# Tuning a nanobody against a TIGR02647 family protein

The target, a TIGR02647 family protein from Methylococcaceae: MPFTTLQLEELHVLNHYNQPTSMTGIKIHHTATSETIAAARRLHAKGLIDKDDGGYLTDLGREVLEKLQILLSLLA

The starting nanobody: QVQLVESGGGLVQPGGSLRLSCAASGITISNNAMGWYRQAPGKQRELVARSLAYGGAVYADSVKGRFTISRDNDKSTVYLQMNSLKPEDTAVYYCNIDWYDDDDNDIESSWGQGTQVTVSS

Predicted structure:
Amino acid sequence: MPFTTLQLEELHVLNHYNQPTSMTGIKIHHTATSETIAAARRLHAKGLIDKDDGGYLTDLGREVLEKLQILLSLLA
Amino acid sequence: QVQLVESGGGLVQPGGSLRLSCAASGITISNNAMGWYRQAPGKQRELVARSLAYGGAVYADSVKGRFTISRDNDKSTVYLQMNSLKPEDTAVYYCNIDWYDDDDNDIESSWGQGTQVTVSS
Repeated sequence: MPFTTLQLEELHVLNHYNQPTSMTGIKIHHTATSETIAAARRLHAKGLIDKDDGGYLTDLGREVLEKLQILLSLLA
Repeated sequence: QVQLVESGGGLVQPGGSLRLSCAASGITISNNAMGWYRQAPGKQRELVARSLAYGGAVYADSVKGRFTISRDNDKSTVYLQMNSLKPEDTAVYYCNIDWYDDDDNDIESSWGQGTQVTVSS
């Protein structure tokens, strides 16, 4: 697998923004698993979401999500 | 309401095998991360294995090569095949799903009540 365990968790969290409500912020609830909470913090540190517990996609976050969807569609 | 019911726990000798099942209701599991965590007395709950929606699986180092997570989306069920069991695997095993709650726009977890696995001679 070219992605690390941590990267896979980050991609999973990021992909939740691929919802009909993608223009709405998402909150990582405090009862989520520690893996999900930690992945959100890493996404924020990388500048992909605007809060360390979710929030809105940044411009970079939106671009990364779009590329992820392209990869998943073409490599599936 | 999302509900998870674990089964398949029990008493087994070292070196033995068990298969845990976790049936989900109230949600489609195909797009959600599901996994197994365990908690031994006096210890914090720890990750055992997670099945991610894109495929792939994440395992704790202590179980790699011995445990296998799998899912059957048609039955809304996730499985943990546990082989080569050791006394150190003794714990209550909990099933988990992280899911998007569109009423609150958040990602939450739901947990099962747990199933006991005891590895002892």

The site includes a helical face of the target (T5, L8, E9, L11, H12), a loop running through I26, K27, I28 and H29 to T33, and the helical E35 and T36. The nanobody's CDR2 lies against the helical face, while CDR3 follows the loop.

Structures and binding effects here are inferred by computation, not observed. Numbering is sequential along each chain, rather than by an antibody scheme. Mutations are always in the binder, and each design is made from the running best and compared with it.

## 1. S109R

S109 in CDR3 touches target A32 and hydrogen-bonds to the T33 backbone. What does a long, positive arginine do here?

Prediction: The design ranks worse. No reliable pose emerges, perhaps because arginine is too bulky so near the target loop.

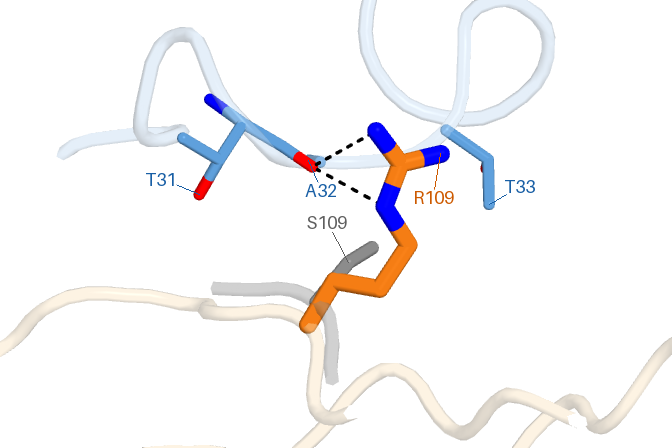
S109R beside target T31, A32 and T33, with the old side chain gray, the new one orange and target residues blue. Each close-up shows one of several predicted models, with close polar atoms joined by dashes; only those that persist from model to model count as bonds in the text.

## 2. G55V

G55 in CDR2 has no consistent contact with the target. How does a branched, nonpolar valine fare?

Prediction: This is a far better predicted binder and becomes the running best. V55 nestles against target L8, L11 and H12, while binder L52 gains H12 and V58 gains L8. Covering this largely hydrophobic patch probably outweighs binder Y54's lost contacts with L11, N15 and L72.

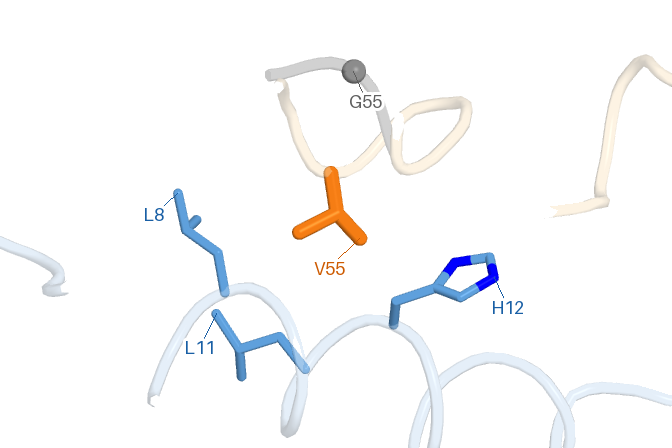
G55V with target L8, L11 and H12, the old binder overlaid on the new pose.

## 3. E108Y

E108 in CDR3 rests against target H29. What follows from trading its charge for an aromatic ring?

Prediction: It ranks worse. Y108 also touches H29, so the contacts do not explain the drop.

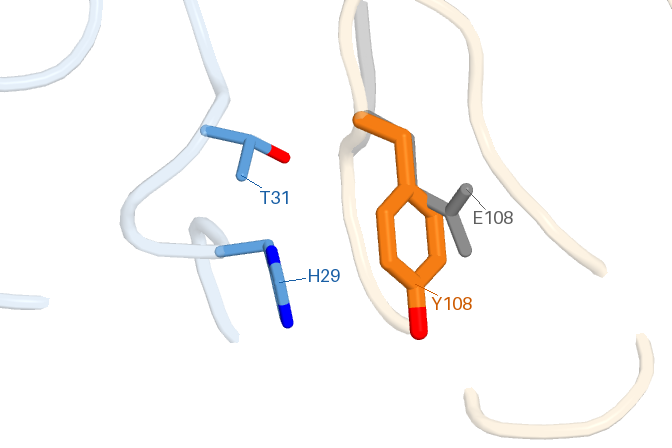
E108Y near target H29 and T31.

## 4. V55I, D98E, S109D

V55 covers target L8, L11 and H12. In CDR3, D98 hydrogen-bonds to target T33 and T36, and S109 touches A32. What if all three grow?

Prediction: The result is a far poorer predicted binder. I55 leaves the patch for target L72, E98 trades T33 for bonds to H12 and H16, and D109 stays on A32. Binder A33 loses its backbone bond to H12. The interface seems to shift, though no single mutation can be blamed.

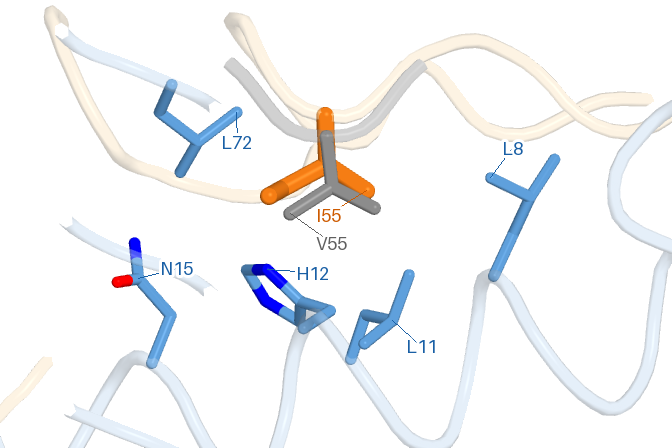
V55I with target L8, L11, H12, N15 and L72.

## 5. L52Y

L52 in CDR2 lies against target L8, E9 and H12. How does tyrosine compare?

Prediction: The design ranks far worse and has no dependable pose. A rigid ring tipped with a hydroxyl may fit this spot less well than leucine.

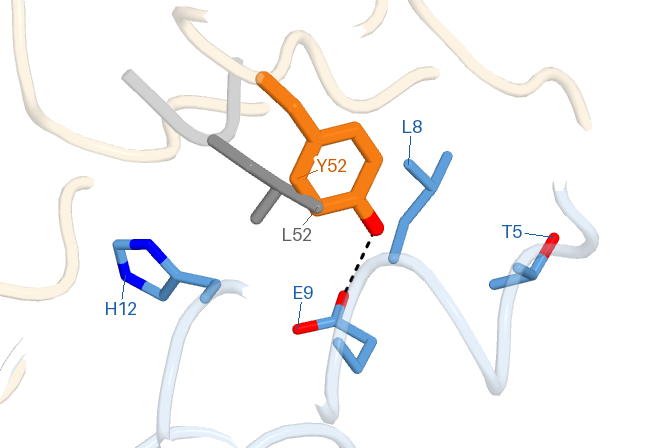
L52Y among target T5, L8, E9 and H12.

## 6. L52A

What if the same leucine, on target L8, E9 and H12, shrinks to alanine?

Prediction: This too ranks far worse, with its placement uncertain. A methyl group probably cannot fill the space that leucine occupies.

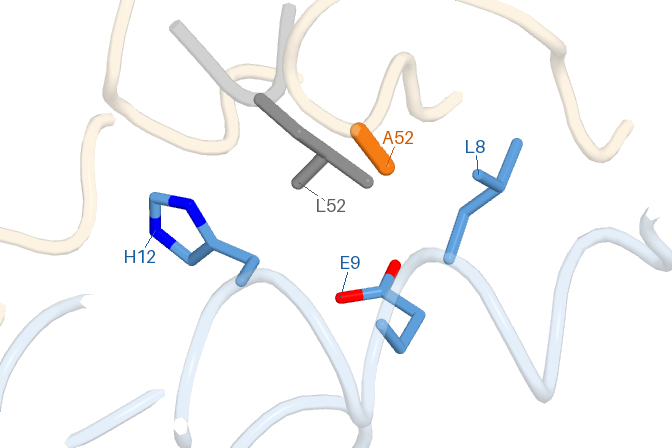
L52A facing target L8, E9 and H12.

## 7. V55D

V55 sits on target L8, L11 and H12. What does aspartate, similar in size but charged, do there?

Prediction: It makes a far poorer predicted binder. D55 keeps no stable contact, and binder V58 loses target L8. Burying a charge against leucines is costly, which likely keeps aspartate away.

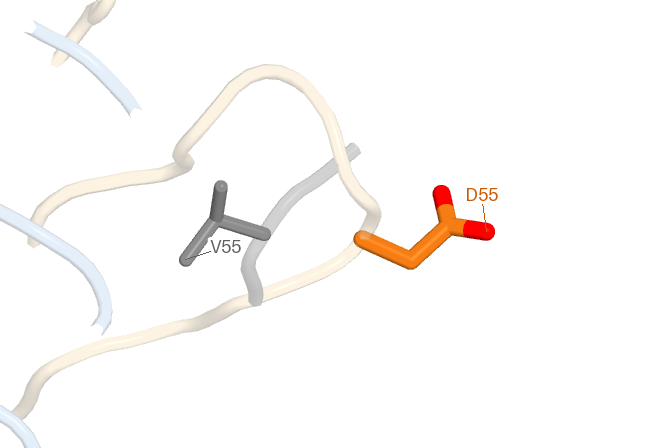
V55D, with the old binder overlaid on the new pose and no target residue near enough to draw.

## 8. L52D, A53G, I107M

L52 meets target L8, E9 and H12, and neighboring A53 grazes H12. I107 in CDR3 contacts target H16, I26 and I28, and its backbone pairs with K27 and H29. How do these three mutations fare together?

Prediction: They rank far worse, yielding no trustworthy pose. Losing L52 could suffice, given designs 5 and 6, but the effects cannot be separated.

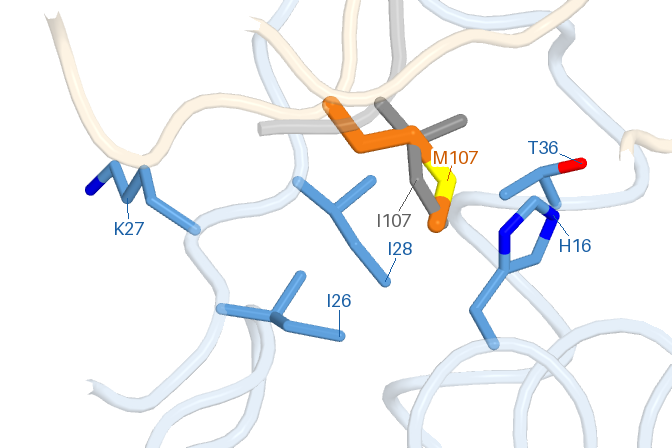
I107M with target H16, I26, K27, I28 and T36.

## 9. V55T, D98E, N105D

V55 covers target L8, L11 and H12, D98 bonds to T33 and T36, and N105 in CDR3 bonds to T24 and the K27 backbone. What comes of three close substitutes?

Prediction: The design ranks worse. E98 and D105 preserve those bonds, but T55 touches only L11, and binder A33 loses its bond to target H12. Threonine's hydroxyl may suit the patch poorly, although it is not tested alone.

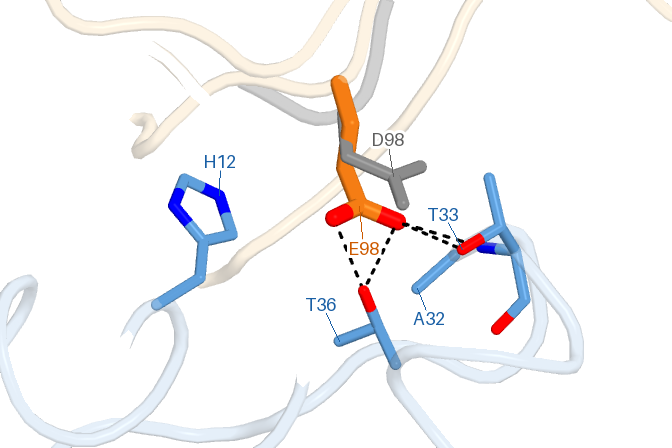
D98E with target H12, A32, T33 and T36.

## 10. N32Y, V58L, D98N

N32 in CDR1 brushes target H12 and H16, V58 in CDR2 touches T5 and L8, and D98 bonds to T33 and T36. What happens when two grow and the third loses its charge?

Prediction: The ranking is far worse. With no credible pose, contacts cannot identify the cause.

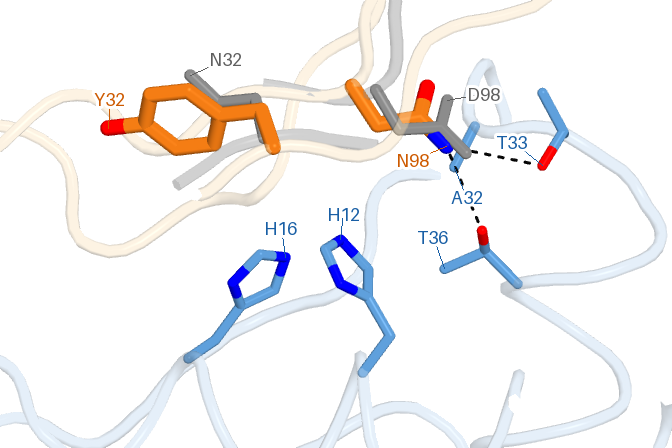
D98N and N32Y near target H12, H16, A32, T33 and T36.

## 11. N32G, Y100A, S109L

N32 skims target H12 and H16, Y100 in CDR3 leans on I26, and S109 touches A32. What if two shrink and one grows?

Prediction: This is a far poorer predicted binder. L109 spreads over target T31, A32 and T33, but A100 loses I26 and G32 only grazes H12. Framework Y37 also loses target T33. Uncovering I26 and crowding the loop may both contribute.

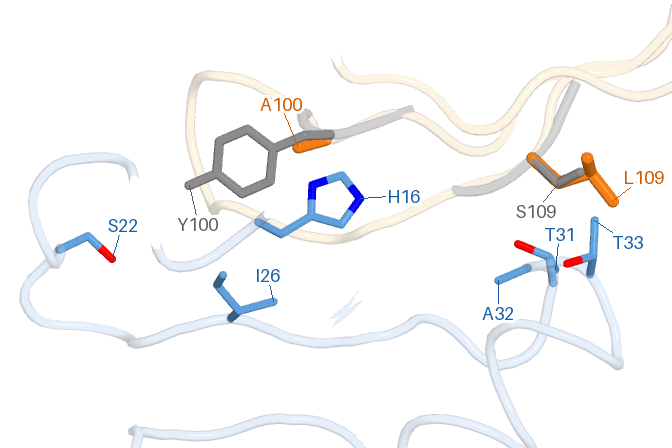
S109L and Y100A with target H16, S22, I26, T31, A32 and T33.

## 12. L52F, V55F, D102Y

L52 and V55 share target L8 and H12, while D102 in CDR3 has no lasting contact. What do three aromatic rings bring?

Prediction: The design ranks far worse. F52 retains leucine's partners, F55 swaps target H12 for L68 and L72, and Y102 bonds to Q19. However, binder R50 loses target T33 and E35, and framework L47 loses E35. Added bulk may disturb the fit elsewhere.

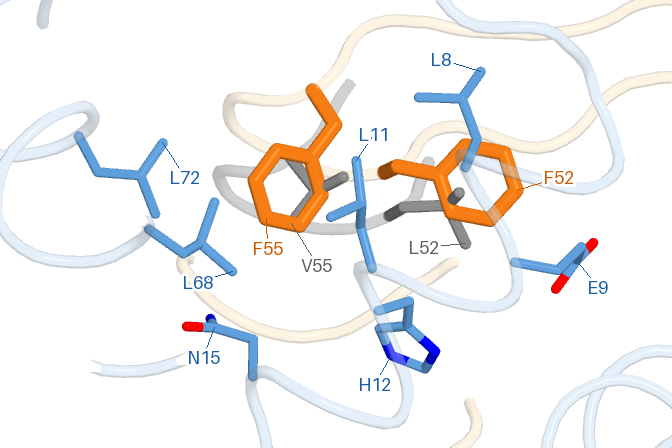
V55F and L52F with target L8, E9, L11, H12, L68 and L72.

## 13. S109G

S109 rests on target A32. What happens with no side chain at all?

Prediction: It ranks better and becomes the running best, alongside the inherited V55. The G109 backbone hydrogen-bonds to target T31, and binder D98 now reaches A32. Glycine probably lets CDR3 settle closer to the loop.

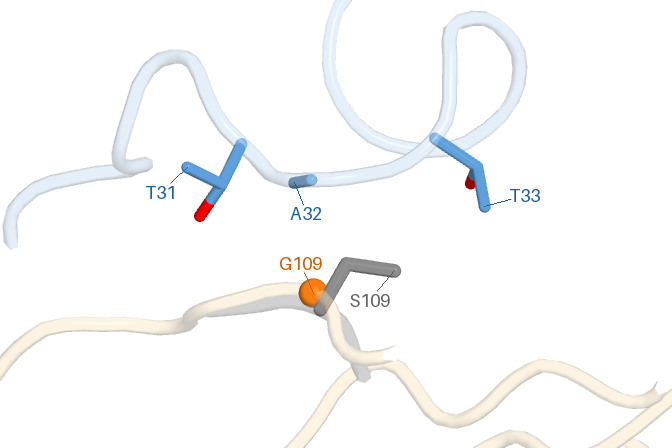
S109G beside target T31, A32 and T33.

## 14. N96Q

N96 in CDR3 only just reaches target T33. Does a longer amide matter?

Prediction: The ranking is about the same, so N96 stays. Q96 contacts T33 and binder Y37 gains a bond to it, while R50 and D98 each lose one. The exchanges appear to cancel.

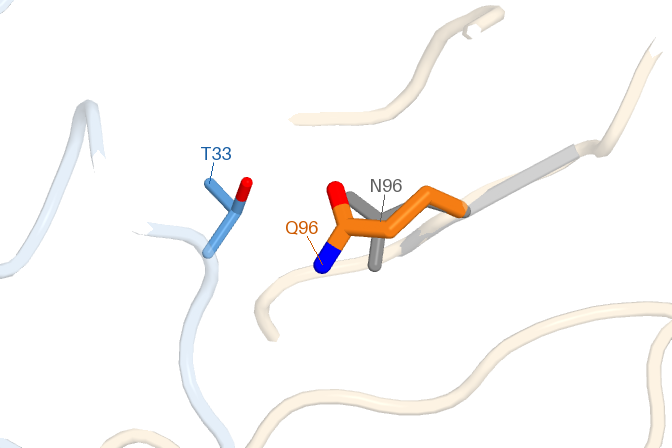
N96Q next to target T33.

## 15. A57S, D106T, E108Y

A57 in CDR2 grazes target L8, while in CDR3 D106 touches K27 and E108 touches H29. What does this combination do?

Prediction: It is a better predicted binder, and all three mutations join the running best. T106 spans target K27 and H29, possibly helped by its methyl group. S57 and Y108 keep their predecessors' contacts, while binder Y100 loses target Q19. E108Y alone ranks worse in design 3, so its companions or G109 may make the difference.

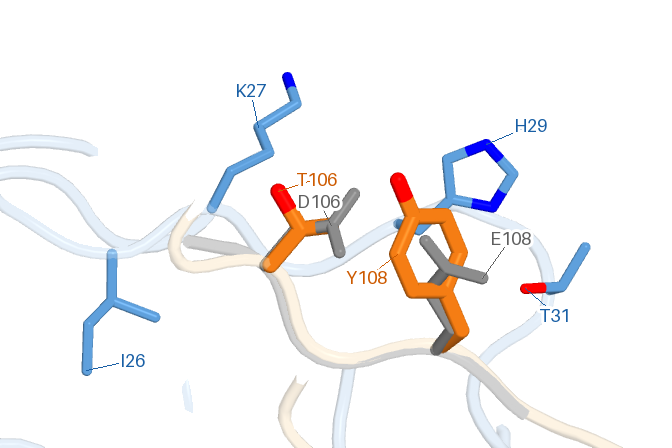
E108Y and D106T along target I26, K27, H29 and T31.

## 16. I107Y

I107 lies against target H16, I26 and I28, with backbone bonds to K27 and H29. How does tyrosine do here?

Prediction: The design ranks worse. Y107 keeps the backbone pairing and bonds to target Q19, but gives up I28, and binder Y100 loses I26. Isoleucine's compact shape probably fits this hydrophobic cluster more closely.

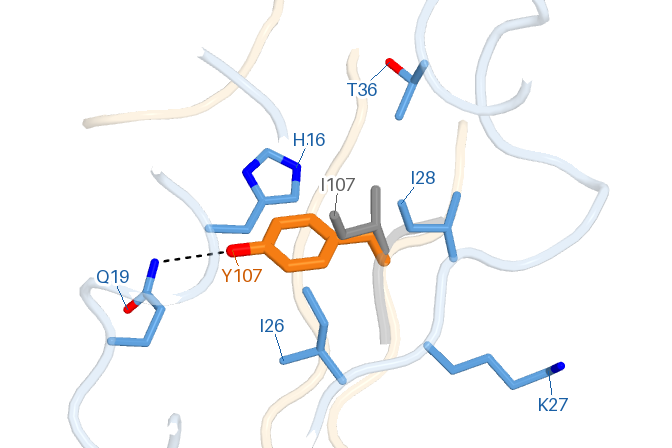
I107Y with target H16, Q19, I26, K27, I28 and T36.

## 17. D98H

D98 touches target A32 and hydrogen-bonds to T33 and T36. What changes with histidine?

Prediction: The outcome is a poorer predicted binder. H98 still bonds to T33 but merely touches T36, and binder A33 and L52 lose their backbone bonds to target H12. A small carboxylate may bridge the two threonines better than a ring.

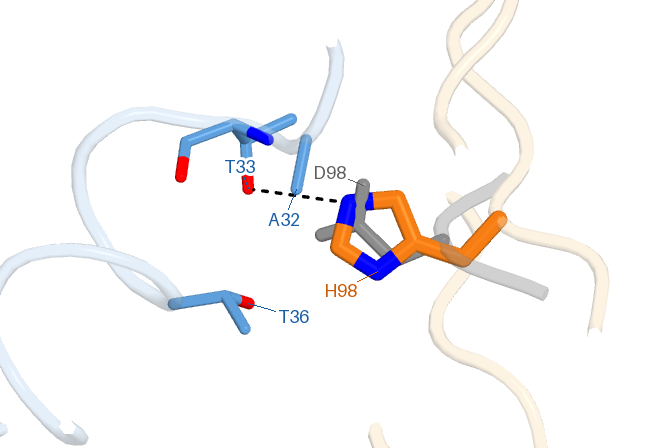
D98H facing target A32, T33 and T36.

## 18. L52M, T106I, G109S

L52 contacts target L8, E9 and H12, T106 spans K27 and H29, and the G109 backbone bonds to T31. What follows from methionine, isoleucine and a return to serine?

Prediction: The design ranks far worse, without a convincing pose. It undoes the glycine change and replaces the sensitive L52, but neither effect is isolated.

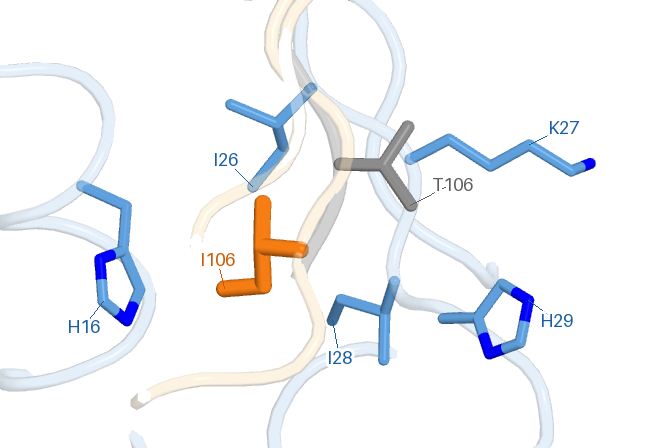
T106I near target H16, I26, K27, I28 and H29.

## What this target wants

The overall best is design 15, carrying G55V, A57S, D106T, E108Y and S109G. It ranks far better than the start, with a confidently predicted interface.

Its sequence: QVQLVESGGGLVQPGGSLRLSCAASGITISNNAMGWYRQAPGKQRELVARSLAYVGSVYADSVKGRFTISRDNDKSTVYLQMNSLKPEDTAVYYCNIDWYDDDDNTIYGSWGQGTQVTVSS

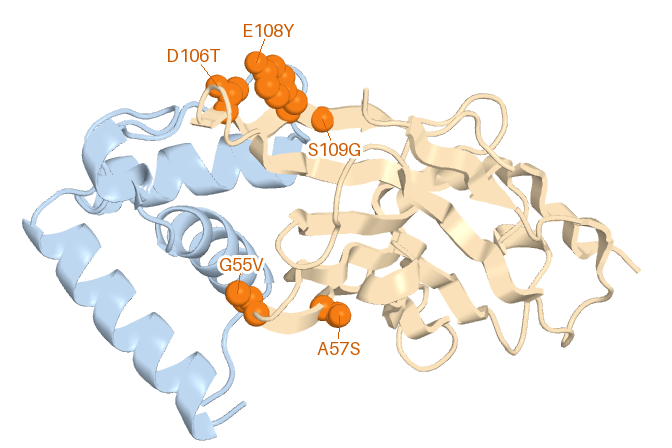
The final complex, with the target pale blue, the binder pale orange and side chains that differ from the start as orange spheres.

On the helical face, the predictions favor modest aliphatic side chains: binder L52 and V55 over target L8 and H12, with V58 alongside. Every design replacing L52 or V55 ranks lower, and tyrosine or alanine at 52, or aspartate at 55, is enough alone.

Along the target loop, they favor isoleucine at binder 107 against I26 and I28, backbone pairing with K27 and H29, and glycine at 109. Binder Y100 adds cover for target I26, while S57, T106 and Y108 are supported only as a group.

Polar contacts complete the modelled interface: binder D98 bonds to target T33 and T36, R50 forms a salt bridge with E9, and Y37 bonds to E35. The predictions argue against arginine at 109 and against rings at 98 or 107, where new contacts come at the expense of the existing fit.